The starting design is a nanobody against a type IV Mrr restriction endonuclease domain-containing protein from Thermofilum. All structures and binding effects are computed, not measured.

Target sequence: MKKLQDFASEEEAYKYVSHVLSEKGYKVKRIMSGKGKQSPDADIELEKNNEKIAIEVKYFKDAPKFYLGLDEALALLLHGYDKVYLLHVLDTALSDKCENHVSKALAIINLTPIGYMFMIGRGDPKILREALRNPLKMDPHLHESHSQSIH

Starting nanobody, numbered sequentially: EVQLQASGGGFVQPGGSLRLSCAASGYLGSLIAVGWFRQAPGKEREFVSAIRLIGGDKTYYADSVKGRFTISRDNSKNTVYLQMNSLRAEDTATYYCAPLNLYSGGRYYVEHDYWGQGTQVTVSS

In silico complex, binder last:
């Protein structure tokens, strides 16, 4: 019997995740690459509690790389998101590699403001590290009375 | 922080069965894994079983309990269970459940001596 992949592509994986998050009540928006769009685009864009959140997704079928996608997630900090997550999705065939992958990913991601999410197969995405507030995004509230006194 | 509380211990004859419960005070799914440990008088605490909660339930067993014990969870009851069958006198111990975290080598550990209340299991004729 041929090995079955959980997803045919990384795009199928983040479409599945978008659907799961929508069912949980997140307001999911997704900006596809295309004419008139800025790059890089987040794979998933959502809103929760008036926070704009980006999720970069990486799907691994054969050889998981615990660092993959961190560069893209860090770049998203420059695009006005309040929080940025990296989601690693392991194919079910890679279940035995979960502990080594997650522990190494967390070790490097904990050095950054990026949150970490993880999923095996068509499961539920789980937050293993909460994103810190994006340090490259200024608090708009500071333009009130305090901003006026800067003159 | 999620707190775990073990319960369901008791007295049982050799060959009998018992099911232990590990109830979480917070959302169980926020944990990476849950482990069962036991300590007999005069002995060091030893690993019994664990369940990985990230990415489907993967289970782990000490060689001494393989085939006799089954770990599982019920998210609707926010609880991890340890079904103990074919009990033997050497299974007599205080049983503890604890959250497990990962070292950067992929090895599980119990954070900062977390050993709440245990539940006593006594196997005797």
């Amino acid at each position: 019997m041929k090995k079955l992949q959980d997803f045919a592509s990384e795009e199928e994986a983040y479409k599945y995740v978008s659907h799961v998050l929508s069912e949980k009540g997140y307001k999911v928006k997704r900006i596809m690459s295309g004419k008139g769009k800025q790059s890089p685009d987040a794979d998933i864009e959502l809103e929760k509690n008036n926070e704009k959140i980006a999720i970069e997704v990486k799907y691994f079928k054969d050889a998981p790389k615990f660092y993959l996608g961190l560069d893209e997630a860090l770049a998203l900090l420059l695009h006005g998101y309040d929080k940025v997550y990296l989601l690693h999705v392991l194919d079910t065939a890679l279940s035995d590699k979960c502990e080594n992958h997650v522990s190494k990913a967390l070790a490097i991601i904990n050095l950054t403001p990026i949150g970490y999410m993880f999923m095996i197969g068509r499961g539920d995405p789980k937050i293993l590290r909460e994103a810190l507030r994006n340090p490259l995004k200024m608090d708009p509230h500071l333009h009130e009375s305090h901003s006026q006194s800067i003159h | 922080e999620v707190q775990l509380q073990a319960s369901g211990g008791g007295f049982v004859q050799p060959g009998g069965s018992l099911r232990l419960s590990c109830a979480a005070s917070g959302y169980l799914g926020s944990l990476i894994a849950v482990g069962w440990f036991r300590q007999a008088p005069g002995k060091e605490r030893e690993f019994v079983s664990a369940i990985r909660l990230i990415g489907g339930d993967k289970t782990y067993y000490a060689d001494s309990v393989k085939g006799r014990f089954t770990i599982s969870r019920d998210n609707s009851k926010n609880t991890v269970y340890l079904q103990m069958n074919s009990l033997r006198a050497e299974d007599t111990a205080t049983y503890y459940c604890a959250p497990l975290n990962l070292y950067s080598g992929g090895r599980y550990y119990v954070e900062h001596d977390y050993w709440g209340q245990g539940t006593q299991v006594t196997v005797s004729s």

The binder sits against a target helix and neighbouring strands. Its Arg52, Tyr60 and Tyr108 converge on the helix's Glu99, while Lys58 pairs with target Asp96. Binder Ile54 and Leu102 supply nonpolar packing, and the CDR3 backbone hydrogen-bonds to target Ser103. Framework Arg73 lies near a like charge, target Lys126.

## Gly29Asp

Binder Gly29, in CDR1, grazes target Lys126. In complex with the target, the Gly29Asp variant is predicted to have enhanced affinity, and it becomes the running best. Aspartate also only grazes the lysine, so direct contacts do not explain the gain, though longer-range attraction may contribute.

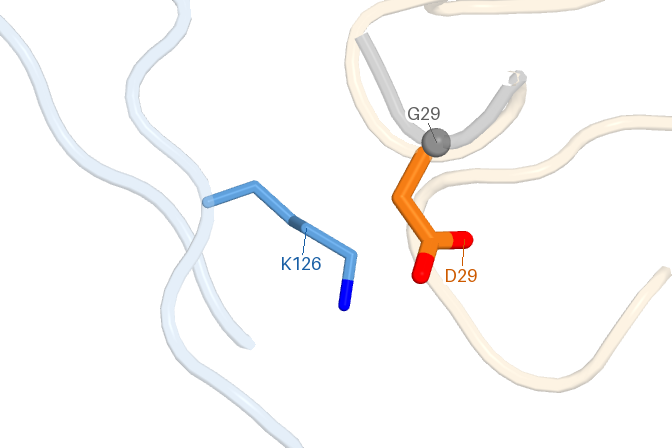
Gly29Asp beside target Lys126, with the old side chain gray, the new one orange and target residues blue. These views use one predicted model apiece and draw its polar contacts as dashes; some don't hold up in repeat predictions, and the text doesn't count them.

## Leu53Ile + Ile54Thr + Gly105Arg

In CDR2, Leu53 brushes target Lys126, and Ile54 packs against target Cys98, Val102, Phe118 and Leu128. CDR3's Gly105 skims target Asn100 and Ser103. The predicted consequence for complex formation is a large loss. No reliable binding arrangement emerges. Threonine may be too small and polar for the hydrophobic patch, but the three effects cannot be separated.

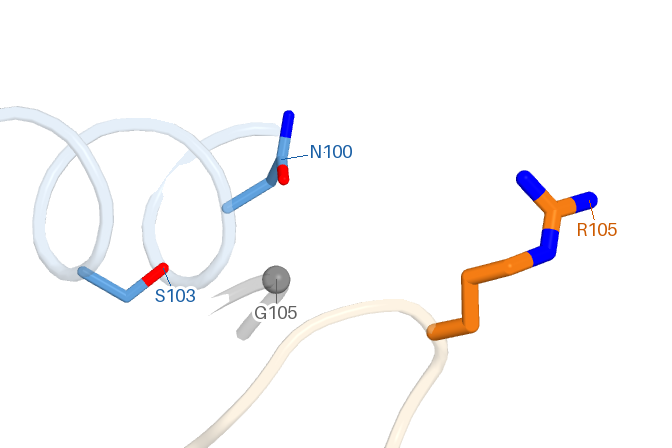
Gly105Arg near target Asn100 and Ser103, overlaid on the earlier design's pose.

## Lys58Tyr + Leu102Thr + Ser104Gln

Binder Lys58 forms a salt bridge with target Asp96. Leu102 rests on the target helix at Glu99, Val102 and Ser103, and Ser104 brushes Ser103. Computed binding decreases sharply, and the binder's placement becomes uncertain. Removing a charge pair and shrinking a nonpolar contact could both contribute.

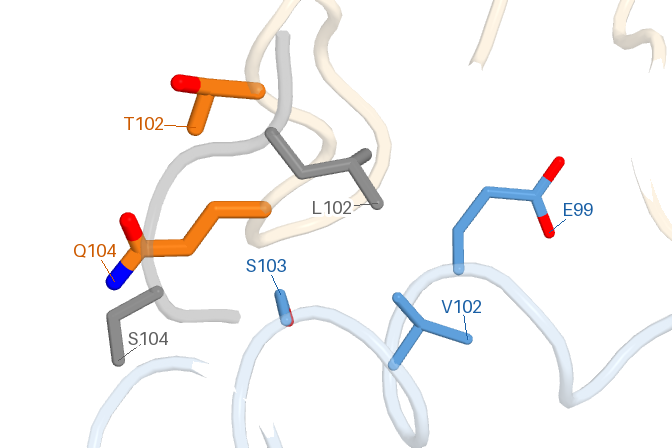
Leu102Thr and Ser104Gln with target Glu99, Val102 and Ser103, overlaid on the earlier design's pose.

## Leu53Asp

Binder Leu53 makes only glancing contact with target Lys126. Predicted affinity is far lower than for the running best. The variant has no dependable pose, although aspartate could in principle pair with the lysine. The small original contact does not explain so large a loss.

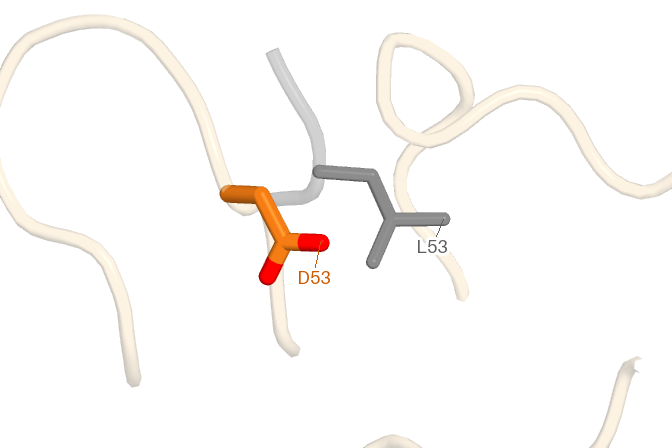
Leu53Asp overlaid on the earlier design's pose, with no target residue close enough to draw.

## Leu102Phe + Ser104Gly + Tyr108Phe

In CDR3, Leu102 packs on the target helix, Ser104 skims target Ser103, and Tyr108 both packs against and hydrogen-bonds to target Glu99. This variant is predicted to reduce affinity greatly, with no well-defined complex. Phenylalanine lacks the hydroxyl that bonds to Glu99, though added bulk at 102 or flexibility at 104 may also matter.

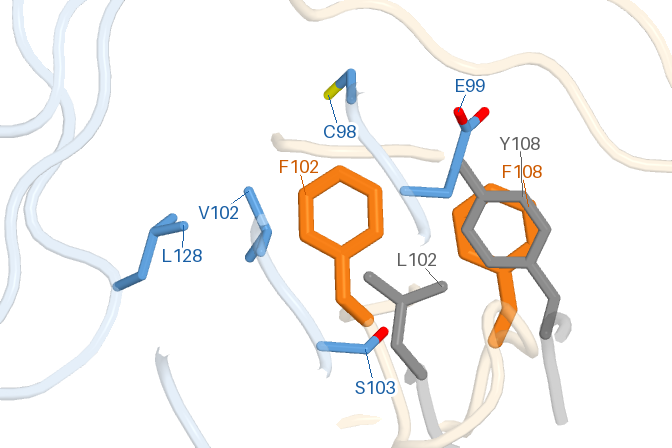
Leu102Phe and Tyr108Phe with target Cys98, Glu99, Val102, Ser103 and Leu128.

## Ile32Leu

Binder Ile32, in CDR1, lightly touches target Leu128. The modelled consequence of Ile32Leu is a loss of binding. Leucine keeps that light touch, but binder Ile54 trades target Cys98 and Leu128 for Ile120, and binder Leu102 loses Ser103. Although Arg52 gains packing on target Glu99, the altered branching seems to unsettle neighbouring contacts.

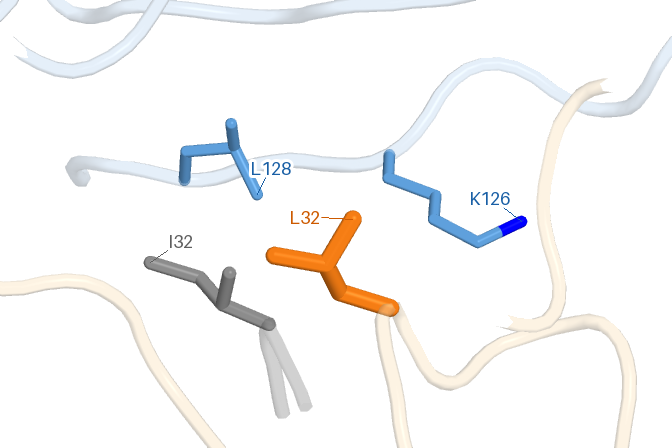
Ile32Leu beside target Lys126 and Leu128.

## Leu53Asp + Gly56Asp + Leu102Ile

Binder Leu53 grazes target Lys126, Gly56 has no persistent contact, and Leu102 lies against the target helix. Computed binding increases, making this design the running best.

Asp53 now forms a salt bridge with Lys126, Asp56 brushes target Ser95 and Ile120, and Ile102 preserves the helix packing. CDR1 also engages: Tyr27 hydrogen-bonds to target Glu130, the Leu28 backbone bonds to Lys126, and Asp29 pairs with target Lys24. These gains apparently outweigh lost hydrogen bonds from binder Arg52 to Ser95 and binder Tyr103 to Ser103. Leu53Asp alone was strongly unfavorable, so its effect appears to depend on one or both companions.

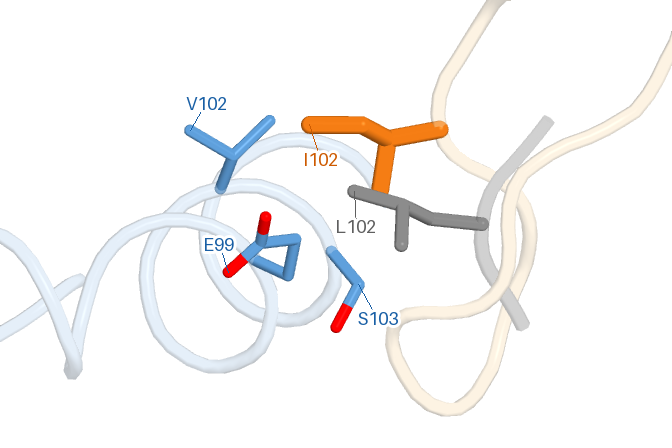
Leu102Ile against target Glu99, Val102 and Ser103.

## Leu31Val

Binder Leu31 hydrogen-bonds through its backbone to target Lys126. Predicted affinity for Leu31Val is lower than for the running best. Valine merely grazes the lysine, and binder Tyr27, Ile32 and Gly106 each lose a contact, despite gains at Asp53 and Asp56. Branching next to the backbone may disfavor the loop shape that supports these interactions.

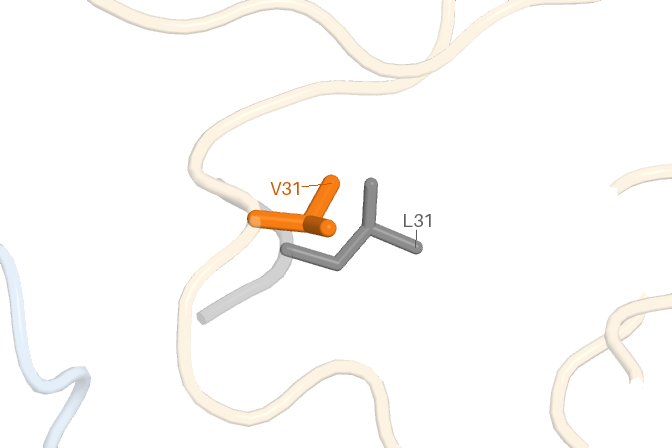
Leu31Val, with no target residue close enough to draw.

## His112Asn

Binder His112, in CDR3, has no lasting contact with the target. The His112Asn variant is predicted to be roughly affinity-neutral and is not carried forward. Asparagine also makes no lasting contact, consistent with a position outside the interface.

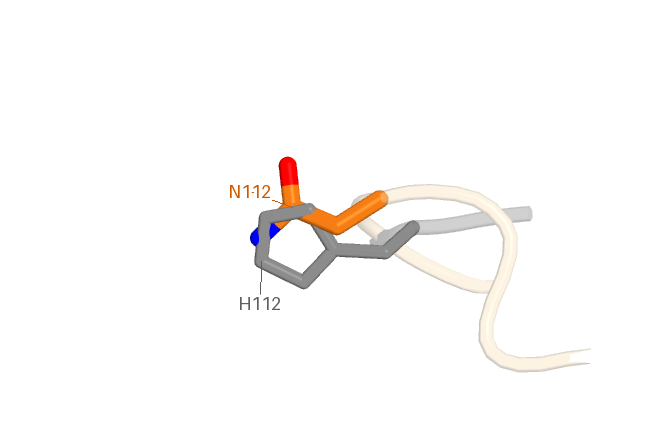
His112Asn, with no target residue in drawing range.

## Leu28Tyr

The backbone of binder Leu28 hydrogen-bonds to target Lys126. For complex formation, Leu28Tyr brings a predicted loss. The backbone bond survives, but the ring adds no contact, and binder Gly106 loses its bond to target Ser103. The bulkier residue may shift the binder's seating, although local contacts offer no clear explanation.

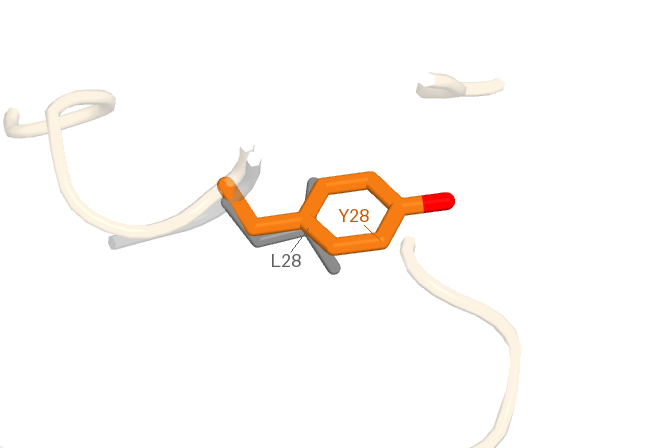
Leu28Tyr, with no target residue near enough to show.

## Tyr103Ala

Binder Tyr103, in CDR3, now only brushes target Ser103. Modelled binding increases with Tyr103Ala, which becomes the running best. Alanine keeps the same marginal contact, leaving the gain unexplained. The ring appears dispensable, and removing it may let the loop settle more easily.

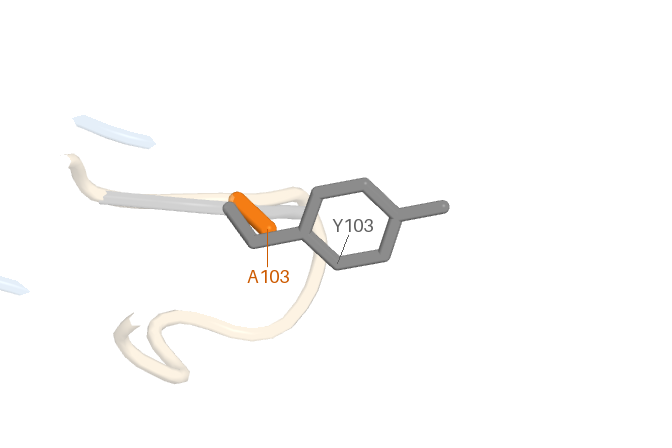
Tyr103Ala, with no target residue close enough to draw.

## Asp56Asn + Ile102Phe + Tyr108Leu

Binder Asp56 skims target Ser95 and Ile120, Ile102 packs on the helix, and Tyr108 holds target Glu99. Against the running best, predicted affinity is far lower. Asn56 packs on Ile120 and Phe102 keeps the helix contacts, but Leu108 disengages. Although a few contacts form elsewhere, the bonds from binder Tyr27 to Glu130, Leu28 to Lys126 and Asp29 to Lys24 disappear. Losing the tyrosine is a plausible cause, though not isolated here.

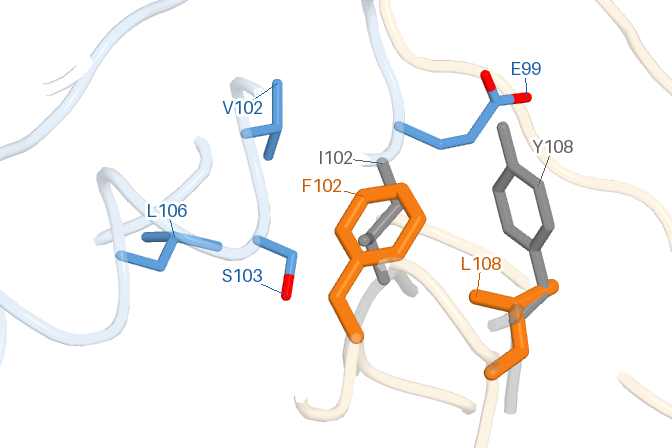
Ile102Phe and Tyr108Leu with target Glu99, Val102, Ser103 and Leu106.

## Tyr108Phe

Binder Tyr108 contacts target Glu99 with both its ring and its hydroxyl. The Tyr108Phe variant is predicted to reduce affinity severely. The ring still packs, but the hydrogen bond is gone; binder Ile54 also leaves target Cys98, while Arg52 gains packing on Glu99. Since only the hydroxyl is removed, its bond to the carboxylate is probably central. This may also help explain the losses in both combinations that replace Tyr108.

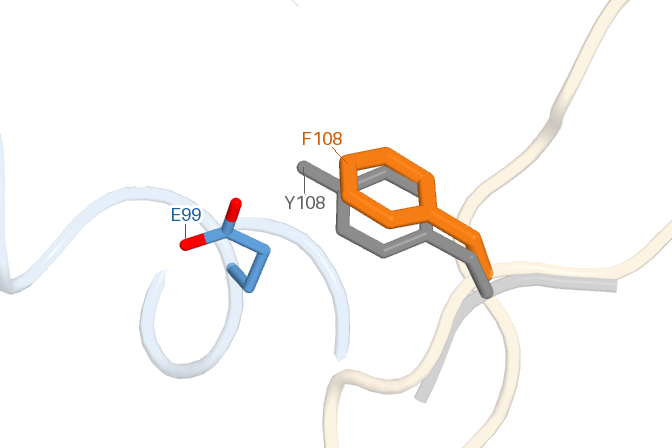
Tyr108Phe beside target Glu99.

## Arg52Tyr + Ile54Leu + Ala103Val

Binder Arg52 bonds to the backbone of target Ser95, packs on Cys98 and forms a salt bridge with Glu99. Ile54 packs on target Cys98, Phe118 and Ile120, sharing a backbone hydrogen bond with the last, while Ala103 grazes target Ser103. The computed consequence is a large loss of binding, without a credible pose. Tyrosine cannot supply the salt bridge, and leucine may fit the patch differently, but individual effects remain unresolved.

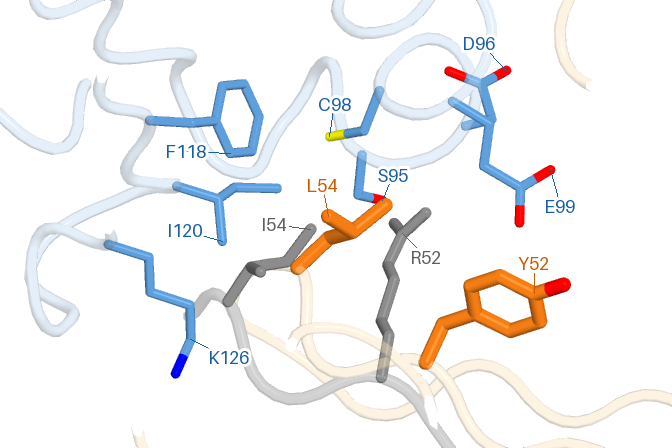
Arg52Tyr and Ile54Leu among target Ser95, Asp96, Cys98, Glu99, Phe118, Ile120 and Lys126.

## Arg52Asp

Binder Arg52 spans target Ser95, Cys98 and Glu99. With Arg52Asp, predicted binding decreases steeply, and the binder finds no convincing placement. Aspartate is much shorter and would bring negative charge toward target Asp96 and Glu99. Both replacements at 52 remove a long, positive side chain, which this acidic helix seems to require.

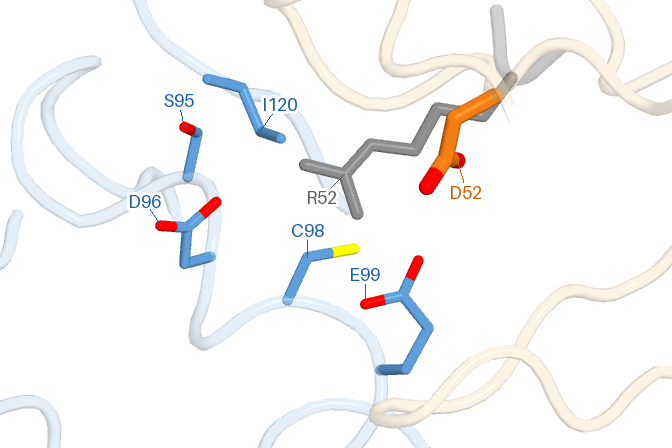
Arg52Asp with target Ser95, Asp96, Cys98, Glu99 and Ile120, overlaid on the earlier design's pose.

## What the target favors

The best design overall carries Gly29Asp + Leu53Asp + Gly56Asp + Leu102Ile + Tyr103Ala. Its predicted binding is far better than that of the start, with moderate confidence in the modelled interface.

Final sequence: EVQLQASGGGFVQPGGSLRLSCAASGYLDSLIAVGWFRQAPGKEREFVSAIRDIGDDKTYYADSVKGRFTISRDNSKNTVYLQMNSLRAEDTATYYCAPLNIASGGRYYVEHDYWGQGTQVTVSS

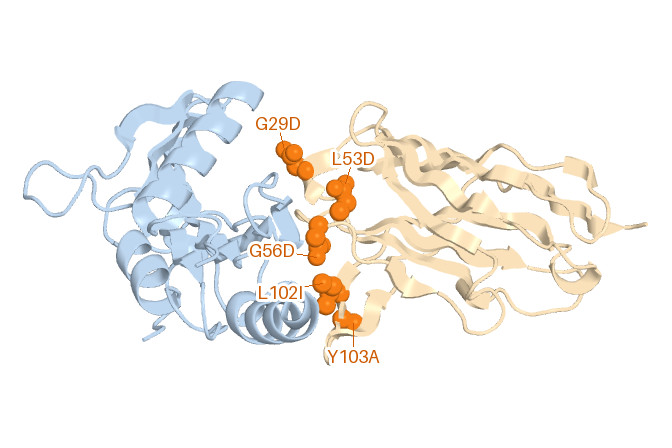
The final complex, with the target pale blue, the binder pale orange and side chains that differ from the start as orange spheres.

The predictions favor positive charges and hydrogen-bond donors facing the target's acidic helix. Single mutations support binder Arg52 and the Tyr108 hydroxyl at Glu99 most clearly, while Tyr60 and Lys58 complete the modelled network around Glu99 and Asp96. Target Lys24 and Lys126 suit acidic partners at binder positions 29 and 53, although Asp53 is favored only alongside Gly56Asp + Leu102Ile.

Branched nonpolar residues at binder 54 and 102 cover the patch around target Cys98 and Phe118 and the helix at Val102. A small alanine suffices at binder 103. The predictions argue against removing the donors to Glu99, reversing the charge at 52, or reshaping Leu28, Leu31 and Ile32 in CDR1, where even conservative mutations can disturb contacts elsewhere in the interface.